# A nanobody against the helical face of an Hpt domain

The surface covered by this nanobody is made of helices and a short connecting loop, with a leucine-rich hydrophobic patch lying beside an acidic edge. It belongs to an Hpt domain-containing protein from Desulfobacterales.

Target sequence: MNFKEMGANLGLDEDEFRELVELFIMSVGAEIKKLQQGLTVADAEQVMQCAHAIKGAAGNLGIMDVSDSANTIENQATNKDLTHVAQVVETLKEQFAVVQASVSS

Starting nanobody: QVQLVESGGGSVQPGESLRLSCQASGRIPSFSTSAWYRQAPGKQRELVARISRDGRTVYGDSAWGRFTISRDNTRNTVYLQMTSLNVEDTAVYYCNGRRLYITPNGIIDDYWGRGTQVTVSS

Structure prediction before any mutation:
Amino acid sequence: MNFKEMGANLGLDEDEFRELVELFIMSVGAEIKKLQQGLTVADAEQVMQCAHAIKGAAGNLGIMDVSDSANTIENQATNKDLTHVAQVVETLKEQFAVVQASVSS
Amino acid sequence: QVQLVESGGGSVQPGESLRLSCQASGRIPSFSTSAWYRQAPGKQRELVARISRDGRTVYGDSAWGRFTISRDNTRNTVYLQMTSLNVEDTAVYYCNGRRLYITPNGIIDDYWGRGTQVTVSS
């Protein structure tokens, strides 16, 4: 991720955007855990709500791969079709791991 | 709810120094950054200096090498030490506090003071 460029698109310097990404990791990490819990018990509403929160947070930061995966999950859960959600959740988790690794440098 | 109040402005001669203060009061959010901006007559507002929660600083081109931003967390006060002032530094100086957060609806709140005038003239 290019923190300087992404921050500039939001009117933030690189250090401000890095702090925002750290907050994102904490918030979205918790939402992913809640989403997985909802999936385990087939609670489509919980899956939808968590996916909606992840989509919005990621979209606001310009982390569009995470936002797009969350949007897919939200749509599937809104339609009460949880059959393919687990696969998209694994994709989302891989994308999220890339974001987590970006703040370690 | 939060109020930022600038002080320390005034009239000085070229080459002199001033120290601006920005006091936060009310229900003060946990600012991620604090900053000074300025606006000269007929110009756009520009960044002078920014300090992050961890103490890292960024300076605008006009301030580089002459101005220092600092923070006293026990007093909820941010300072701008200005040295080697010249007539181009004449402007209204604004204090800014910025809160960063994560929600689906928003990620940035800015808080602004009303400004303090700095005038540099012979």

All structures here are computed, and each verdict on binding comes from a prediction about the interface, not a measurement. Residues are numbered sequentially along each chain, without an antibody numbering scheme.

The target's acidic edge consists of Asp13, Asp15, Glu16 and Glu19, and in the starting model the binder's CDR1 and CDR2 loops face it. CDR3 reaches from this edge across the hydrophobic patch, which includes target Leu10, Leu12, Leu20, Leu23, Phe24 and Leu61, to target Asn60. Each design is made from the running best and compared with it, beginning with the starting nanobody.

## CDR3 across the hydrophobic patch

The first design puts leucine in place of the binder's Ile107, and predicted affinity falls. Ile107, in CDR3, nestles against target Leu10, Leu20, Asn60 and Leu61. With leucine, the binder cannot be placed reliably, so there are no new contacts to inspect. The two side chains are equal in size and similarly hydrophobic, but isoleucine branches at the beta carbon, next to the backbone, which suggests that shape matters here. Ile107 stays.

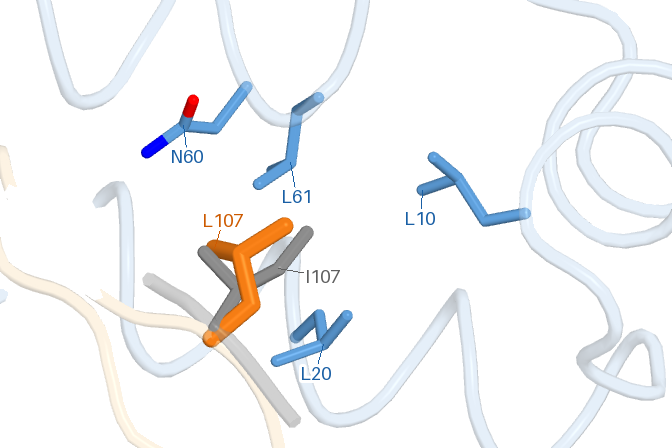
Leucine (orange) in place of binder Ile107 (gray), with target Leu10, Leu20, Asn60 and Leu61 in blue. These views use one predicted model apiece and draw its polar contacts as dashes; the text goes by what most predictions agree on, which may be fewer bonds.

With tyrosine in place of Leu100 in CDR3, predicted binding is much weaker. The leucine lies where the patch meets the acidic edge, against target Leu12, Glu16 and Glu19. The tyrosine design yields no dependable model of the complex. A plausible reading is that a rigid ring tipped with a hydroxyl is too bulky for a site that suits leucine, and the swap is dropped.

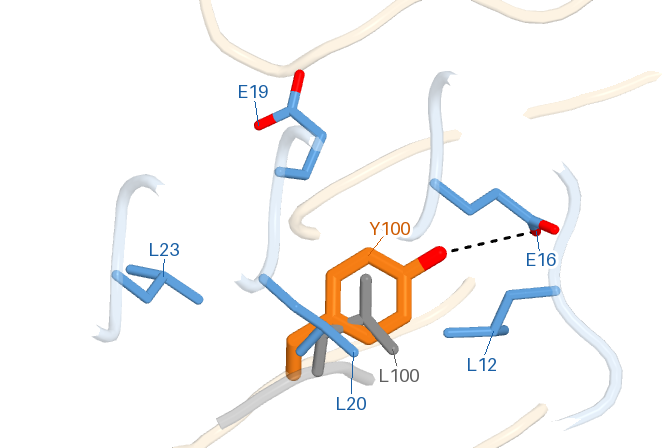
Tyrosine in place of binder Leu100, with target Leu12, Glu16, Glu19, Leu20 and Leu23.

Tryptophan in place of the binder's neighboring Tyr101 is predicted to be strongly deleterious. Tyr101 only grazes target Leu20 and Leu23, and with tryptophan the binder's position becomes uncertain. Such light contact does not explain so large a loss, although the bigger ring might disturb the conformation of CDR3. The tyrosine is retained.

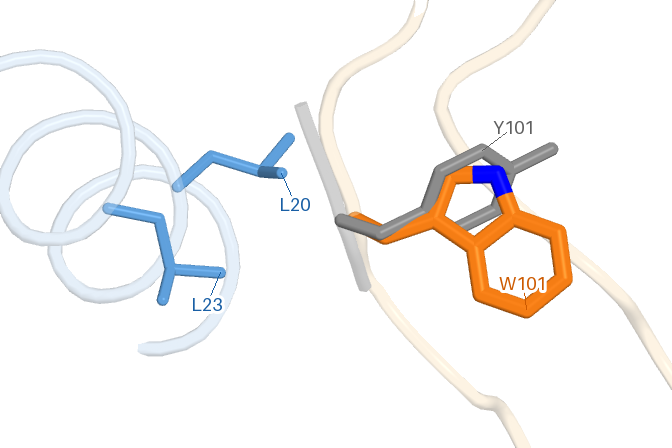
Tryptophan in place of binder Tyr101, beside target Leu20 and Leu23.

Next comes asparagine in place of Arg98 in CDR3, and predicted affinity decreases sharply. The arginine donates a hydrogen bond to the backbone of target Gly11, rests against Leu12 and forms a salt bridge with Glu16. No trustworthy arrangement emerges for the new design. Asparagine is short and uncharged, so it cannot supply the salt bridge and probably lacks the reach for the other interactions. The starting nanobody remains the running best.

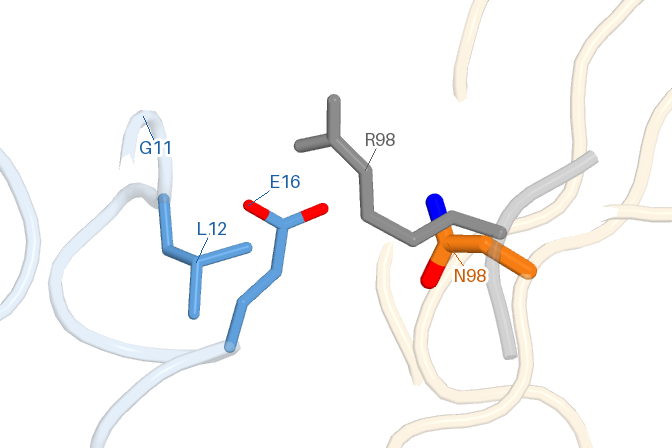
Asparagine in place of binder Arg98, with target Gly11, Leu12 and Glu16.

Serine in place of Thr103, further along CDR3, is expected to enhance affinity greatly. Both residues hydrogen-bond to target Asn60 through the binder's backbone, and the only other difference is that binder Pro104 loses its contact with target Ala53. The contacts therefore do not account for the gain. Serine lacks threonine's methyl group, which may let the loop settle more comfortably. This design becomes the running best, and Ser103 is carried forward.

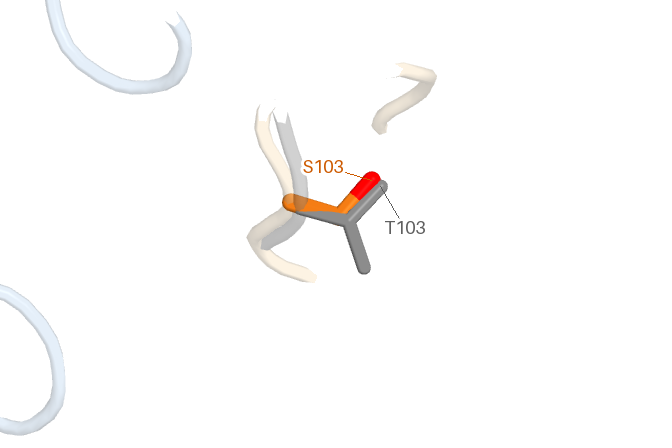
Serine in place of binder Thr103, with no target residue near enough to be drawn.

## Around target Glu19 and Leu20

In CDR1, asparagine in place of Ser32 is expected to reduce affinity. The serine makes a hydrogen bond to target Glu19, and asparagine keeps that bond while also pressing against the glutamate. Added contact is thus no guarantee of a better prediction. The larger amide may be harder to accommodate, but the contacts show no clear cause. Ser32 is kept.

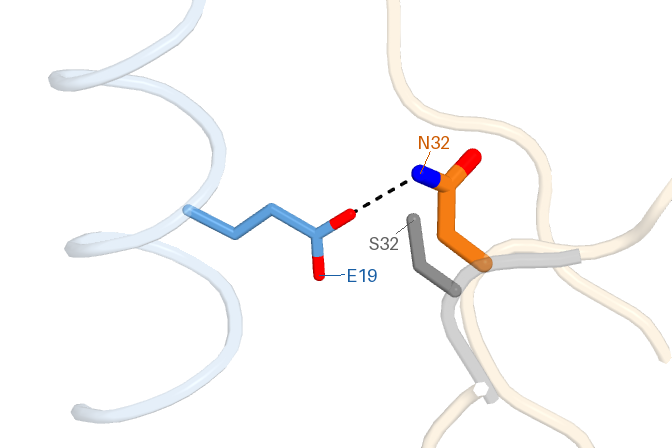
Asparagine in place of binder Ser32, next to target Glu19.

When the binder carries phenylalanine in place of Leu100, predicted affinity decreases. The ring preserves leucine's contacts with target Leu12, Glu16 and Glu19 and reaches Leu20 as well, but the surrounding interface shifts. Binder Ser32 loses its hydrogen bond to Glu19, and binder Thr33 loses both its hydrogen bond and its packing with Glu16. In CDR2, Arg50 and Arg56 gain salt bridges to target Asp15 and Glu19 respectively, while binder Asp54 comes close to the like charge of Glu19.

Taken with the tyrosine result, this suggests that an aromatic ring at position 100 fits only at a cost to its surroundings. Leucine stays.

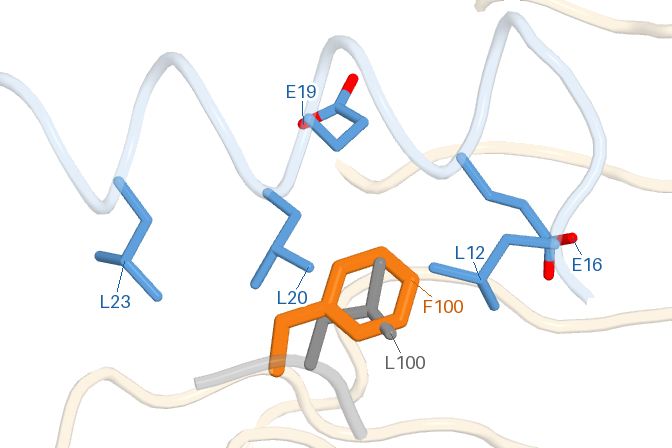
Phenylalanine in place of binder Leu100, with target Leu12, Glu16, Glu19, Leu20 and Leu23.

Arginine in place of Ile107 in CDR3 makes predicted binding far weaker. Isoleucine's fit against target Leu10, Leu20, Asn60 and Leu61 gives way to a complex that cannot be modelled with confidence. Although the target has an acidic edge, this part of its surface is mostly hydrocarbon, and a long charged side chain would probably shed water there without finding a partner. The swap is discarded.

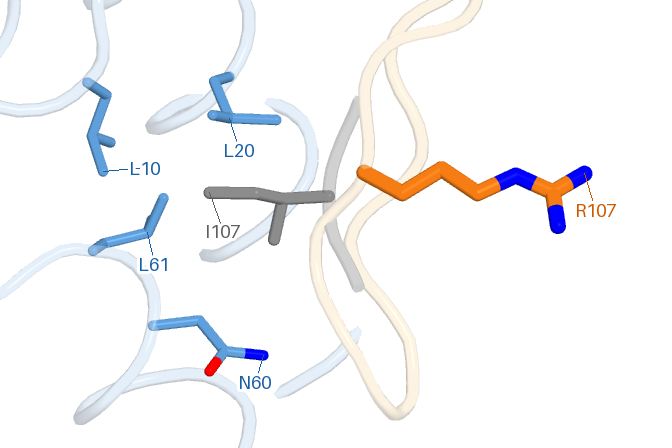
Arginine in place of binder Ile107, with target Leu10, Leu20, Asn60 and Leu61.

## The acidic edge and the adjoining loop

With histidine in place of Arg50 in CDR2, predicted affinity falls. Arginine forms salt bridges with target Asp13 and Glu16, whereas histidine offers only a hydrogen bond to Asp13. Histidine is shorter and mostly uncharged at neutral pH, so the loss of charge pairing is the likely cause. Arg50 remains.

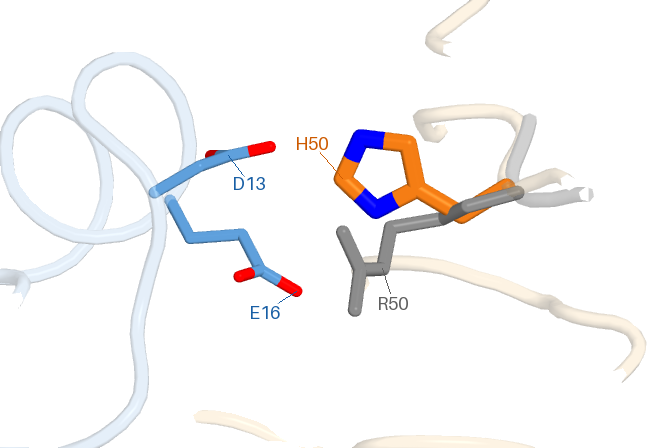
Histidine in place of binder Arg50, with target Asp13 and Glu16.

The next design combines two CDR2 swaps, lysine in place of Arg56 and lysine in place of Val58, and predicted affinity rises. Arg56 has a salt bridge to target Asp15, while Lys56 holds no consistent contact in this model. Val58 merely brushes target Asp13, while Lys58 forms a salt bridge with it. An extra positive charge facing the acidic edge is a reasonable explanation, but neither swap is tested alone, so the credit belongs to the pair. Both lysines join Ser103 in the running best.

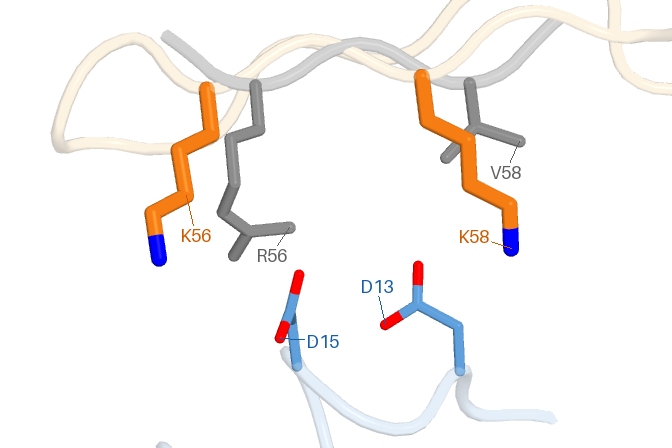
Lysines in place of binder Arg56 and Val58, with target Asp13 and Asp15.

Glutamate in place of Leu100, together with methionine in place of Ile108, is predicted to be highly deleterious. Both original CDR3 residues lean on target Leu12, and Leu100 also meets Glu16 and Glu19. The altered binder has no reliable placement. A carboxylate beside those target glutamates would be expected to repel them, though the methionine may contribute to the loss too. Neither swap is kept.

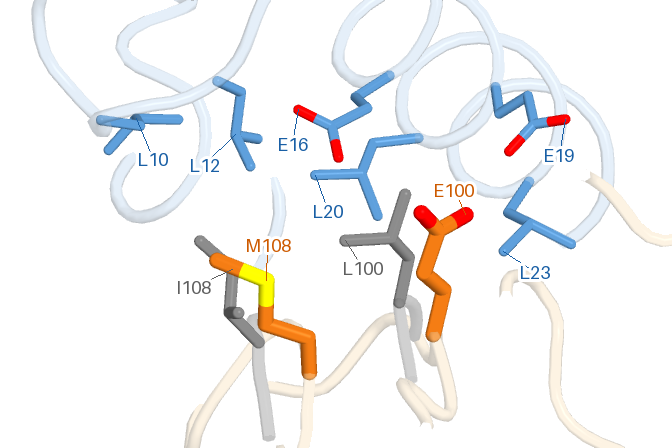
Glutamate in place of binder Leu100 and methionine in place of Ile108, with target Leu10, Leu12, Glu16, Glu19, Leu20 and Leu23.

With serine in place of Thr33 in CDR1, predicted affinity increases. Threonine hydrogen-bonds to target Glu16 and sits snugly against it, whereas serine hardly reaches it. Binder Arg50 also loses its salt bridge to target Asp13, and binder Arg98 its hydrogen bond to the backbone of target Gly11. These changes are all losses, so they leave the improvement unexplained. Ser33 is carried forward in the new running best.

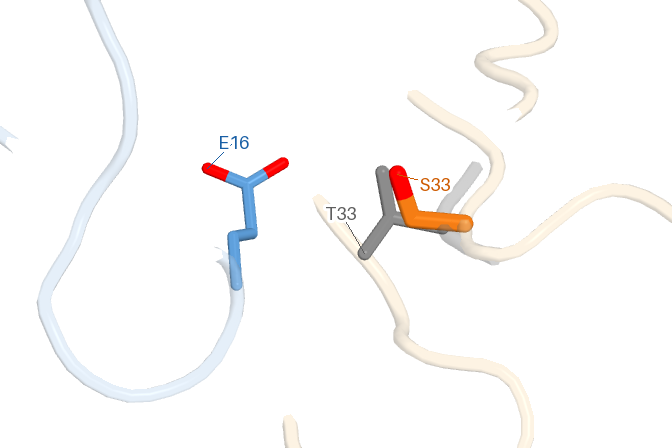
Serine in place of binder Thr33, next to target Glu16.

## CDR3 beside target Asn60

Glutamate in place of Asn105 and valine in place of Ile108, both in CDR3, are together predicted to be neutral. Position 105 only skims target Asn60 with either side chain, and valine maintains the contact that isoleucine makes with target Leu12. A slightly smaller branched residue appears sufficient there, at least in this pairing. The running best does not change.

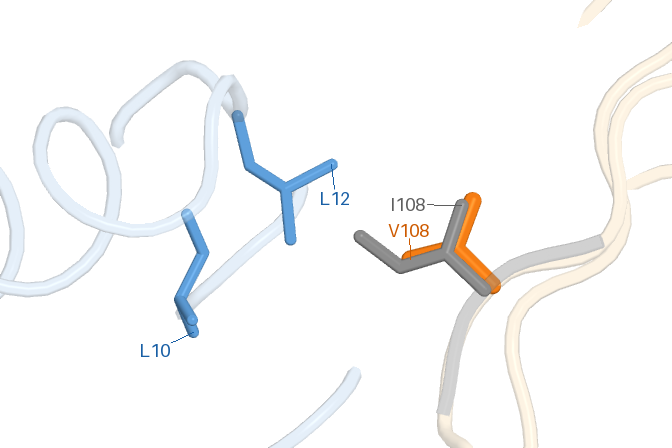
Valine in place of binder Ile108, with target Leu10 and Leu12.

With arginine in place of the binder's Ser103, predicted affinity falls steeply. The backbone hydrogen bond to target Asn60 persists, so once again the contacts at this position do not explain the outcome. Serine is favored over both threonine and arginine, which suggests that the loop needs a small side chain here, perhaps for its own geometry. Ser103 stays.

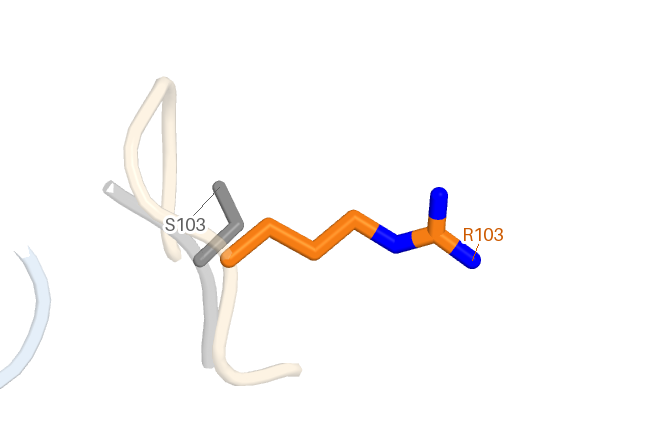
Arginine in place of binder Ser103, with no target residue near enough to be drawn.

Threonine in place of Pro104, combined with valine in place of Ile107, leaves predicted affinity about the same. Binder Thr104 keeps the backbone hydrogen bond to target Asn60 and adds contact with Gly56. Binder Val107 meets target Leu10, Leu20, Asn60 and Leu61, as isoleucine does, and binder Ile108 now reaches Leu10. Valine shares isoleucine's beta branch, which leucine and arginine lack, so the result fits a preference for that shape, although the two swaps could be offsetting each other. Neither is adopted.

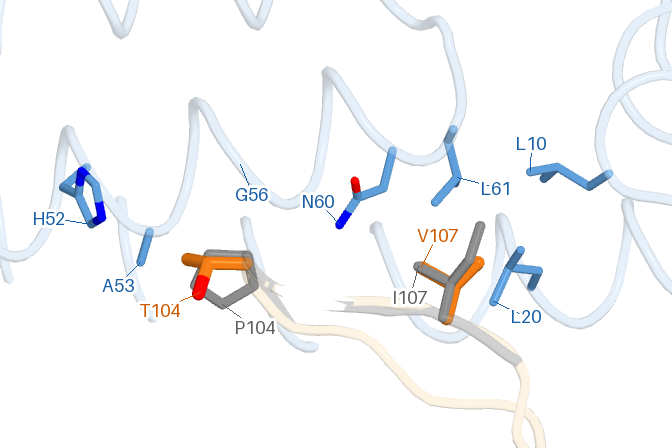
Threonine in place of binder Pro104 and valine in place of Ile107, with target Leu10, Leu20, His52, Ala53, Gly56, Asn60 and Leu61.

On its own, glutamate in place of the binder's Asn105 leaves predicted binding essentially unchanged. Both side chains make only glancing contact with target Asn60, so the added charge seems to have little to attract or repel. Asn105 is retained.

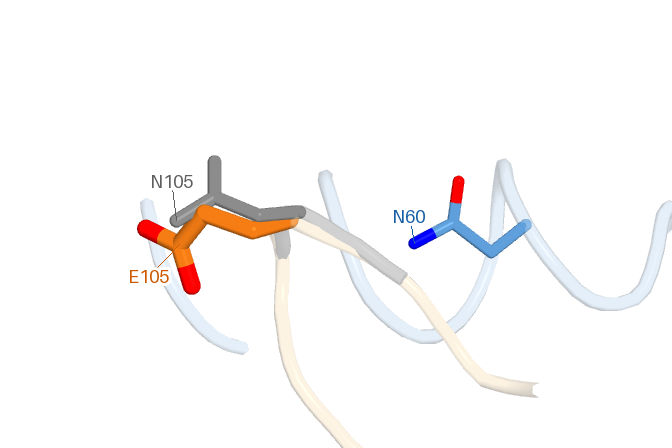
Glutamate in place of binder Asn105, next to target Asn60.

## The whole interface

The best design overall has serine in place of Thr33, lysine in place of both Arg56 and Val58, and serine in place of Thr103. Its predicted binding is much stronger than that of the starting nanobody, and its interface is modelled with confidence.

Final sequence: QVQLVESGGGSVQPGESLRLSCQASGRIPSFSSSAWYRQAPGKQRELVARISRDGKTKYGDSAWGRFTISRDNTRNTVYLQMTSLNVEDTAVYYCNGRRLYISPNGIIDDYWGRGTQVTVSS

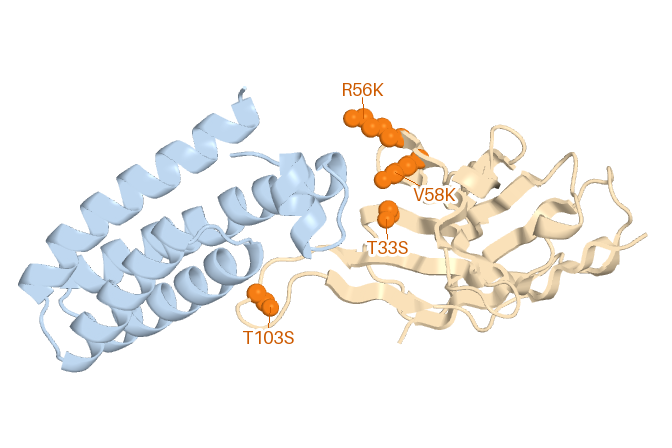
The final complex, with the target in pale blue, the binder in pale orange and the side chains that differ from the start as orange spheres.

Over the hydrophobic patch, the predictions favor aliphatic side chains of the appropriate shape. Binder Leu100 covers the boundary with the acidic edge, Ile107 sits among target Leu10, Leu20 and Leu61, and Ile108 covers Leu12. Valine is tolerated at 107 and at 108 in the combinations tried. Binder Ile102, which is never varied, lies against target Leu20, Leu23, Phe24 and Ser27. The binder's backbone at 103 and 104 holds target Asn60, with serine preferred at 103.

Along the acidic edge, the predictions favor long, positively charged side chains supported by small polar ones. In the final model, binder Arg50 and Arg98 pair with target Glu16, and binder Arg53 with Glu19. Binder Lys56 now pairs with target Asp15, while the bridge from Lys58 is no longer evident, so the overall charge of CDR2 may matter more than a particular lysine pairing. Serine is the preferred residue of those tried at binder positions 32 and 33, with Ser32 hydrogen-bonding to target Glu19.

The predictions argue against aromatic rings at binder position 100, and probably a negative charge there too. They also disfavor tryptophan at 101, larger side chains at 32 or 103, leucine or arginine at 107, and shorter, neutral replacements for Arg50 or Arg98.